# Nanobody design against the copper chaperone CopZ

The target is the copper chaperone CopZ from Halobacteroidaceae.

Target sequence: MRTETFEVKGMSCQHCKAAVKSALENVKGVEEARVNLEMGKVEVKFNKDESKLDKLKDEVRAAGYEVS

Starting nanobody, numbered sequentially along the chain: QVKLEESGGGLVQAGGSLRLSCAASERTPSLSNMAWFRQAPGAEREFVAVIIWSSGRTYYADSVKGRFTISRDNAKVTVYLQMNNLKREDTAVYFCAVALRVRRGGELGHDEYWGQGTQVTVSS

The predicted pose of the binder on its target:
């Protein structure tokens, strides 16, 4: 299991937090996603053999948020 | 300013179904997503489901996966929540919410608006 943190822009509401968390936790290999709205950051715990960070970032982009 | 009107709540026996509707008062190109939350007495409001407006992607809380379906009317700013196989723990006030994209000083953010809620009561 690997834990990565990355910045996500545009998360300024509770329902933004729920959307991003659910989008990530819906990906195979993701155990947990934690969203920090104040810092604009997401922490994701995942099995690196089943998923990759770049794919997880792409899922957040597809949910309508910006990832650097 | 966006106003939301929920409808479709009521009393239903366990195992039954209900369909909730939520209509937004106006169209806006800044619409990002619409969602359902719920709040049982004495509990915090919890996420139920969301639909991403641009892509139609949907996401659900684990507690409702396989039983609830969020959908939208492409011609209106309206979302639905189809609730099947209802359980007593689904009893709550259900709130509709919308997120609108905004930029302030070039910074991306979202403003959210909430409906007044509609009561769903599941009896044995």
């Amino acid at each position: 299991m690997r834990t990565e943190t990355f910045e996500v822009k545009g998360m300024s509401c509770q329902h933004c937090k729920a959307a991003v968390k659910s989008a990530l936790e819906n990906v195979k290999g993701v155990e947990e996603a934690r969203v920090n709205l104040e810092m604009g950051k997401v922490e994701v715990k995942f099995n690196k053999d089943e998923s990759k960070l770049d794919k997880l970032k792409d899922e957040v982009r597809a949910a309508g948020y910006e990832v650097s | 300013q966006v106003k939301l009107e929920e409808s479709g709540g009521g009393l239903v026996q366990a195992g039954g179904s209900l369909r909730l509707s939520c209509a937004a008062s106006e169209r806006t190109p800044s619409l990002s997503n619409m969602a359902w939350f719920r709040q049982a007495p004495g509990a915090e409001r919890e996420f139920v489901a969301v639909i991403i407006w641009s892509s139609g992607r949907t996401y659900y809380a684990d507690s409702v996966k396989g039983r609830f379906t969020i959908s939208r009317d492409n011609a209106k700013v309206t979302v639905y929540l189809q609730m099947n196989n209802l359980k007593r723990e689904d009893t709550a006030v259900y709130f509709c919410a919308v997120a609108l994209r905004v930029r302030r000083g070039g910074e991306l953010g979202h403003d959210e608006y909430w409906g007044q809620g509609t009561q769903v009561t599941v009896s044995s």

All structures and effects on binding here are estimates from computational prediction, not measurements.

## 1. I52→L + L108→I + H110→R

In CDR2, I52 rests on target A63. In CDR3, L108 lies against target G10 and E66, while H110 hydrogen-bonds to target G10 and S12 and contacts C16 and Y65.

The combination is a predicted loss for binding. No reliable complex emerges. Long, flexible arginine may fit poorly in the compact histidine's place, though the other swaps could contribute.

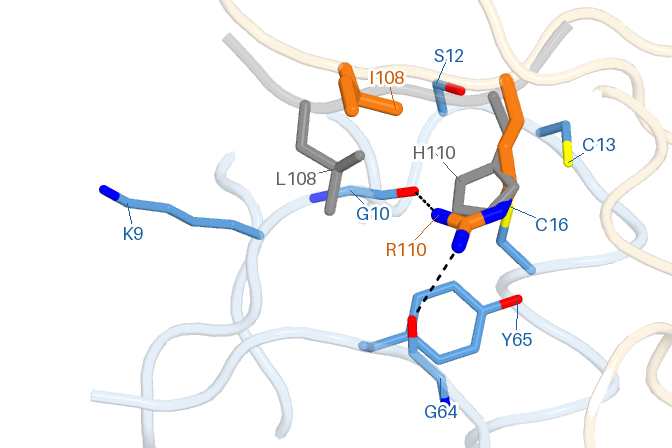
H110→R and L108→I near target G10, S12 and Y65, with old side chains gray, new ones orange and target residues blue. Only one of the repeated predictions is pictured each time, with dashes for its possible hydrogen bonds; a bond that most other predictions lack is treated as absent in the text.

## 2. A97→L + L108→G + H110→Q

A97 in CDR3 grazes target H15, while L108 and H110 cover the target loop around G10.

This variant is predicted to bind more weakly than the baseline. Its placement is uncertain. Glycine and glutamine probably give up useful contact surface, and leucine may crowd target H15.

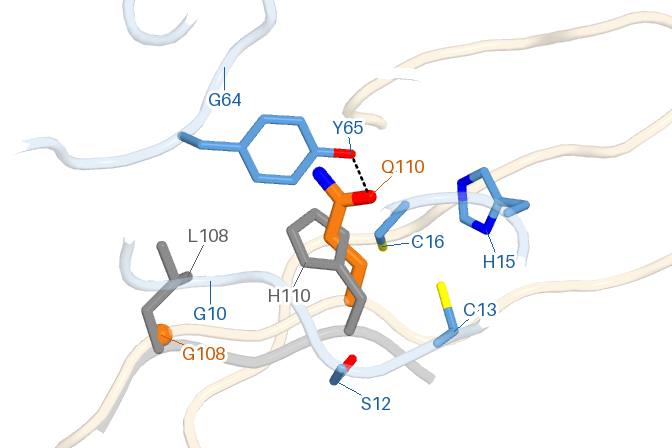
H110→Q and L108→G beside target G10, S12, C16 and Y65.

## 3. A35→K + S55→F + G109→D

A35 in CDR1 contacts target H15. S55 in CDR2 only brushes target A62, as G109 in CDR3 does target G10 and S12.

In the model, these mutations appear to impair binding. The nanobody finds no dependable position. A long, charged lysine in alanine's small space is one plausible cause.

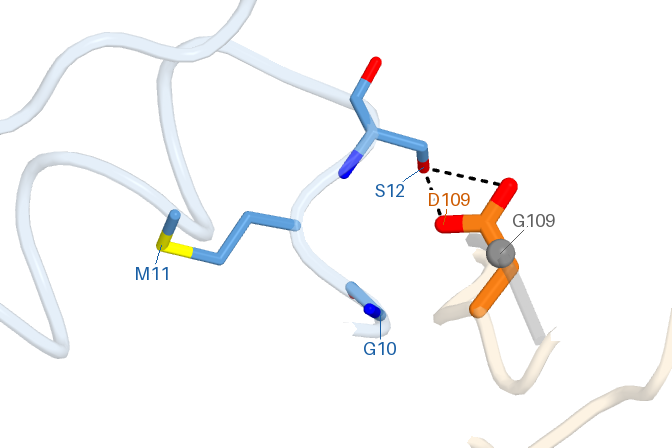
G109→D next to target G10, M11 and S12.

## 4. N33→Y + Y59→F + A99→L

N33 in CDR1 hydrogen-bonds to target H15 and Y65. Y59 in CDR2 lies along target S22 and A23, and A99 in CDR3 touches target H15.

The set is a computed loss for binding. With no trustworthy complex to inspect, crowding is only an inference: tyrosine and leucine both add bulk around the same target histidine.

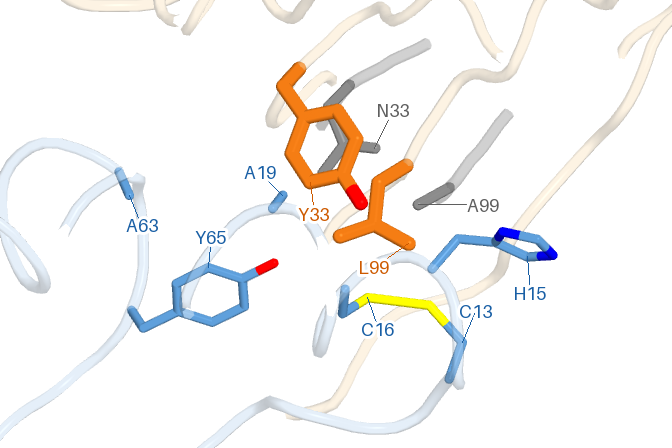
N33→Y and A99→L around target H15 and Y65.

## 5. N33→Y + I52→F + V98→W

N33 bonds to target H15 and Y65, I52 meets target A63, and V98 in CDR3 sits at the edge of target H15.

The variant is expected to be a weaker binder than the baseline. Its binding mode is unresolved. The aromatic rings may be too large, and N33→Y, shared with variant 4, is a suspect but is never tested alone.

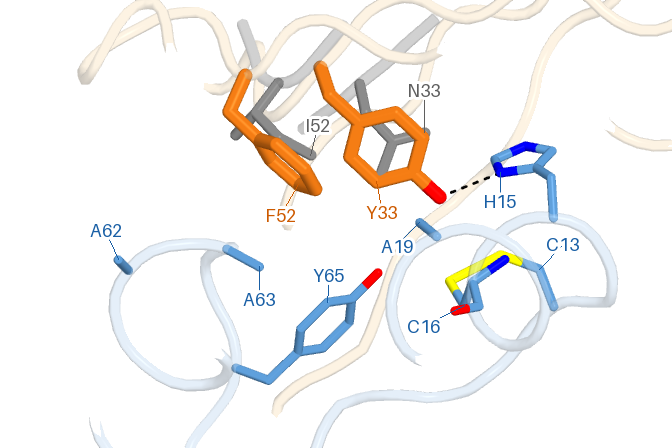
N33→Y and I52→F near target H15, A63 and Y65.

## 6. N33→S + A35→K + A97→T

All three original residues border target H15: N33 through a hydrogen bond, A35 by direct contact and A97 only faintly.

The changes appear to impair predicted binding. No convincing complex forms. Serine may be too short to bridge target H15 and Y65, and lysine may again lack room.

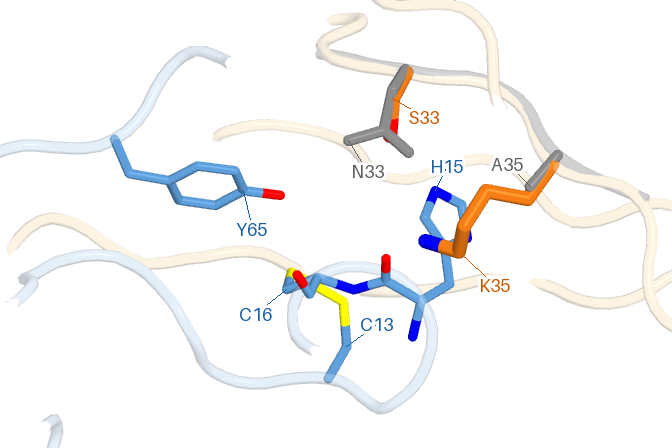
N33→S and A35→K near target H15 and Y65, with the variant overlaid on the baseline's pose.

## 7. A97→S + A99→T

These CDR3 alanines flank target H15, A97 marginally and A99 more closely.

The pair is a predicted gain for binding and becomes the baseline. S97 hydrogen-bonds to target H15, and T99 keeps the contact with it. A small hydroxyl side chain probably gives the imidazole ring a polar partner without crowding it, although the two mutations' shares cannot be separated.

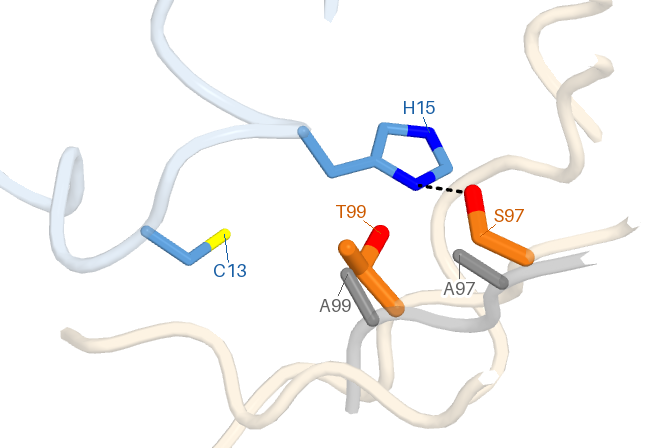
A97→S and A99→T beside target C13 and H15.

## 8. N33→Q + R103→Y + G109→Y

In this baseline, N33 touches target H15 without hydrogen-bonding to it. R103 in CDR3 forms a salt bridge with target E66, and G109 skims target G10 and S12.

This variant is predicted to be a much stronger binder, and all three mutations carry forward. Q33 hydrogen-bonds to target H15, Y65 and the backbone of A63, suggesting that the extra methylene brings its amide within reach of them all. Y103 lies against target E66 and hydrogen-bonds to it, while Y109 stays peripheral. Elsewhere, binder R101 gains contact with target G64, and binder A35 leaves H15.

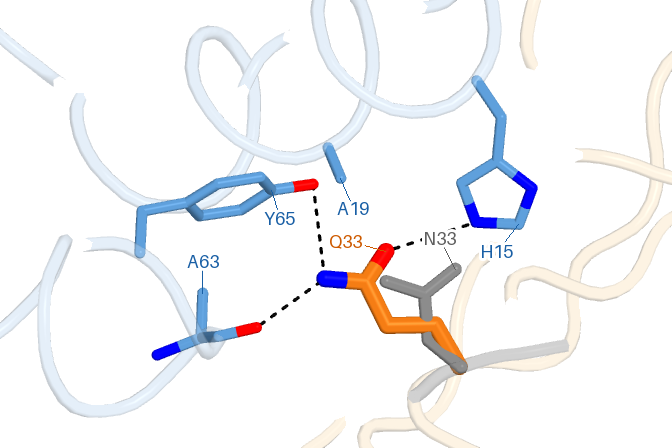
N33→Q among target H15, A19, A63 and Y65.

## 9. V50→R + S97→F + E112→T

V50 in CDR2 lightly touches target H15, and S97 hydrogen-bonds to it. E112 in CDR3 contacts target C13 and bonds to the H15 backbone.

These mutations appear to impair modelled binding severely. The complex is no longer well defined. Phenylalanine cannot supply serine's hydrogen bond, threonine probably falls short of glutamate's reach, and arginine adds bulk and charge nearby.

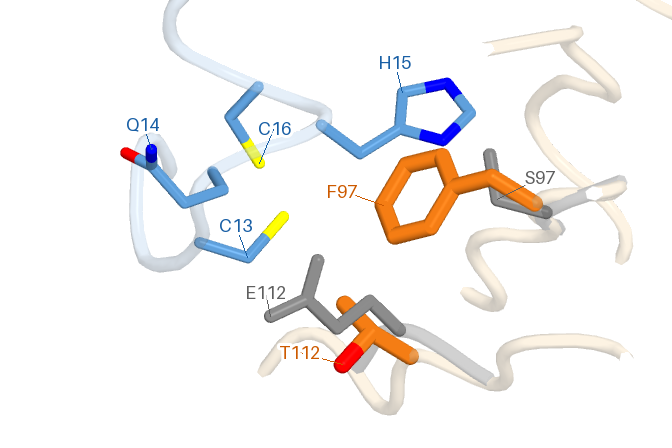
S97→F and E112→T near target C13 and H15, with the variant overlaid on the baseline's pose.

## 10. M34→Y + Y59→S + H110→M

M34 in CDR1 has little contact with target H15. Y59 spans target S22, A23, N26 and E59, hydrogen-bonding to the last. H110 bonds to target G10 and S12.

The combination is a large predicted loss for binding. Y34 remains marginal. S59 bonds to target S22 but gives up A23 and E59, while M110 keeps its neighbors but loses the bond to G10. Binder Q33 also loses its bond to target H15. These missing interactions probably outweigh the new ones, which include binder Y109 touching target S12.

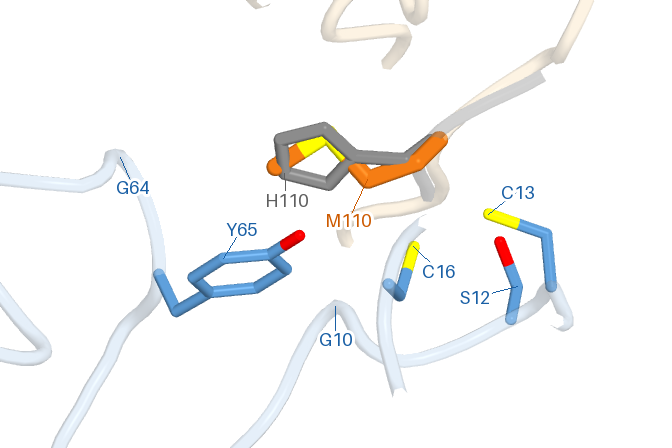
H110→M beside target G10, S12, C16 and Y65.

## 11. S32→G + Y59→F + R101→K

S32 in CDR1 grazes target A63, and Y59 hydrogen-bonds to target E59. R101 rests on target G64 and bonds to its backbone.

The variant is computed to bind far more weakly than the baseline. G32 makes no lasting contact, and K101 hardly reaches target G64. F59 still covers target S22, A23 and N26 but lacks the hydroxyl that engaged E59. That missing bond is a plausible contributor.

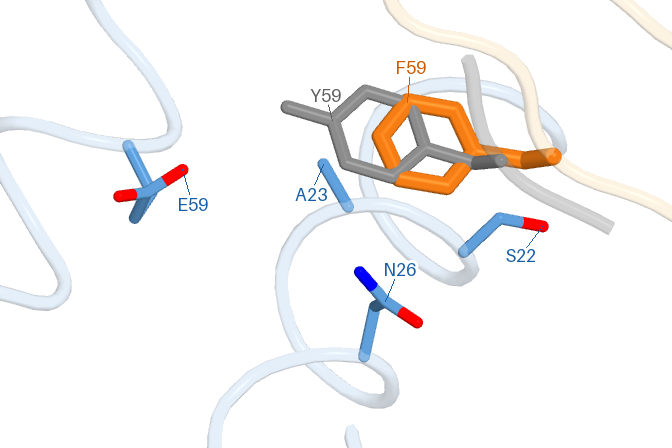
Y59→F against target S22, A23, N26 and E59.

## 12. S97→D + R101→Y

S97 hydrogen-bonds to target H15, and R101 to the backbone of target G64.

The pair appears to impair predicted binding greatly. D97 still bonds to target H15, and Y101 touches G64 without the backbone bond. Binder L108 slips off target Y65. These modest shifts do not clearly explain so large a drop, though partly burying aspartate's charge may be costly.

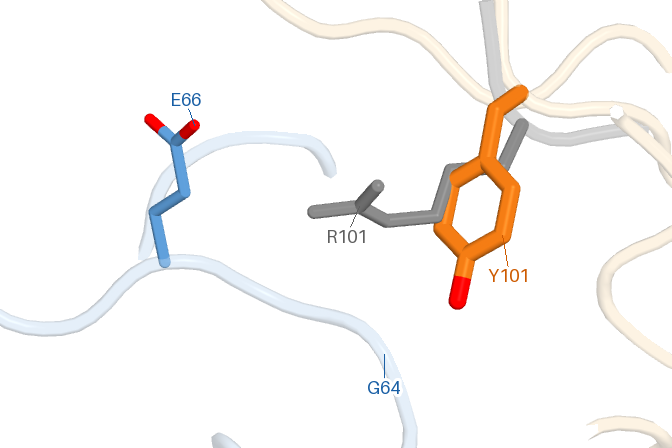
R101→Y near target G64 and E66.

## 13. Q33→M + S97→A + Y109→S

Q33 links target H15, A63 and Y65, S97 bonds to target H15, and Y109 sits on the fringe of target G10 and S12.

The set is a major computed loss for binding. No credible arrangement remains. Methionine and alanine roughly preserve size but remove polar groups, suggesting that filling the space around target H15 is not enough.

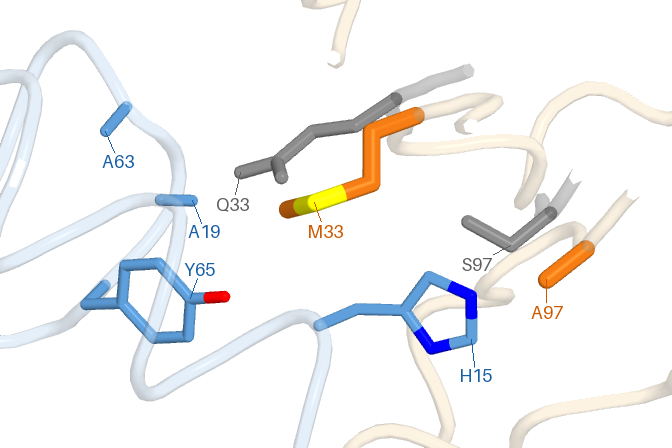
Q33→M and S97→A around target H15, A63 and Y65.

## 14. Q33→N + T99→A + Y103→R

These mutations restore starting residues. Q33 bonds to target H15, A63 and Y65, T99 contacts target H15, and Y103 bonds to target E66.

This variant is predicted to be a far weaker binder than the baseline. N33 retains only target H15, which A99 also touches, while binder F37 loses contact with it. Binder R103 and R101 both form salt bridges with target E66, yet evidently do not compensate. The shorter amide's reduced reach is a likely factor.

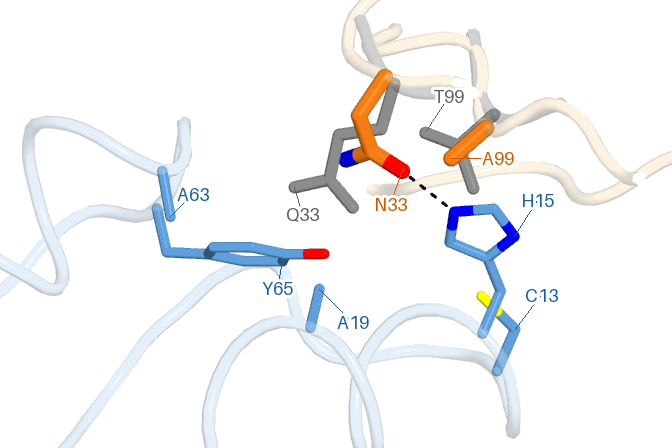
Q33→N and T99→A near target H15, A63 and Y65.

## 15. Y59→K + H110→N

Y59 covers the target helix from S22 to N26 and bonds to target E59. H110 sits among target G10, S12, C16 and Y65.

In the prediction, the pair appears to impair binding sharply. The nanobody has no well-supported placement. Lysine could in principle pair with target E59, and asparagine can hydrogen-bond, but both probably lack the flat surface that the rings provide.

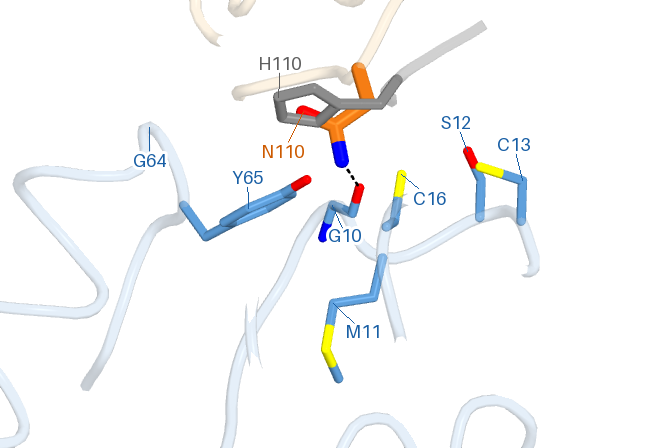
H110→N beside target G10, S12, C16 and Y65.

## 16. V98→S + R101→T + L108→M

V98 brushes target H15, R101 bonds to target G64, and L108 contacts target G10, Y65 and E66.

The combination is a predicted gain for binding and becomes the baseline. S98 stays marginal, T101 has no steady contact, and M108 keeps target G10 and E66. Binder H110 now also presses against target G10, while binder Y103 loses its bond to E66.

The contacts do not readily explain the gain, although CDR3 may settle better. R101's bond is evidently dispensable here, so its loss alone is unlikely to account for variants 11 and 12.

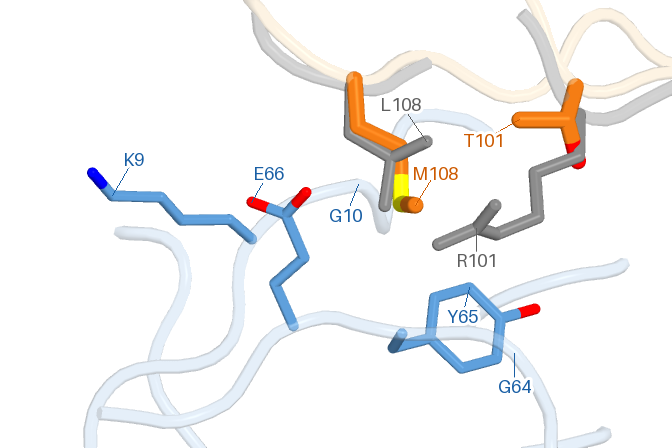
L108→M and R101→T near target G10, G64, Y65 and E66.

## 17. Y103→F + E112→S

Y103 now only skims target E66. E112 lies against target C13 and hydrogen-bonds to the H15 backbone.

The variant is expected to bind much more weakly than the baseline. The model cannot place it with confidence. Serine probably cannot reach the backbone near the start of the target helix, where a negative charge is often favorable, but a cost from Y103→F cannot be excluded.

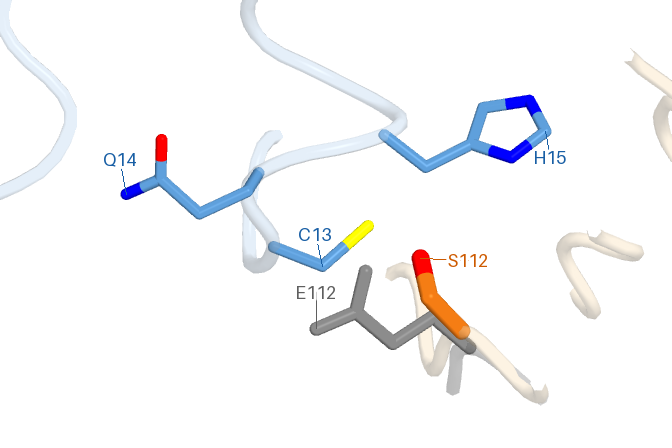
E112→S near target C13, Q14 and H15, with the variant overlaid on the baseline's pose.

## The final design

Variant 16 is the best overall, with a confidently modelled interface and far better predicted binding than the start. It carries N33→Q + A97→S + V98→S + A99→T + R101→T + R103→Y + L108→M + G109→Y.

Final sequence: QVKLEESGGGLVQAGGSLRLSCAASERTPSLSQMAWFRQAPGAEREFVAVIIWSSGRTYYADSVKGRFTISRDNAKVTVYLQMNNLKREDTAVYFCSSTLTVYRGGEMYHDEYWGQGTQVTVSS

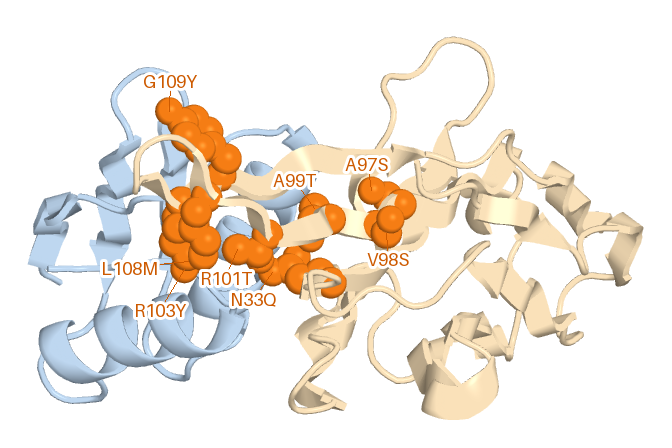
The final complex, with the target pale blue, the binder pale orange and side chains that differ from the start as orange spheres.

## What CopZ wants from a binder

The predictions favor a snug, polar setting for target H15: glutamine at binder position 33, reaching on to target A63 and Y65, serine at 97, and threonine at 99, with framework F37 alongside. They also favor binder H110 against the target's G10–S12 loop and the long, acidic E112 beside target C13, with M108 and Y109 at the rim.

Along the target helices, the favored residue at binder position 59 is tyrosine, whose ring covers target S22, A23 and N26 while its hydroxyl meets E59. Binder F47 and I52 add nonpolar contact, R57 forms a salt bridge with target E59, and framework Y60 and K65 hydrogen-bond to target N26.

The predictions disfavor added bulk or charge around target H15, stripping polar groups from binder positions 33 and 97, shortening E112, and replacing Y59 or H110. Salt bridges to target E66 appear unnecessary. Because every variant combines mutations, these preferences are inferences from combinations.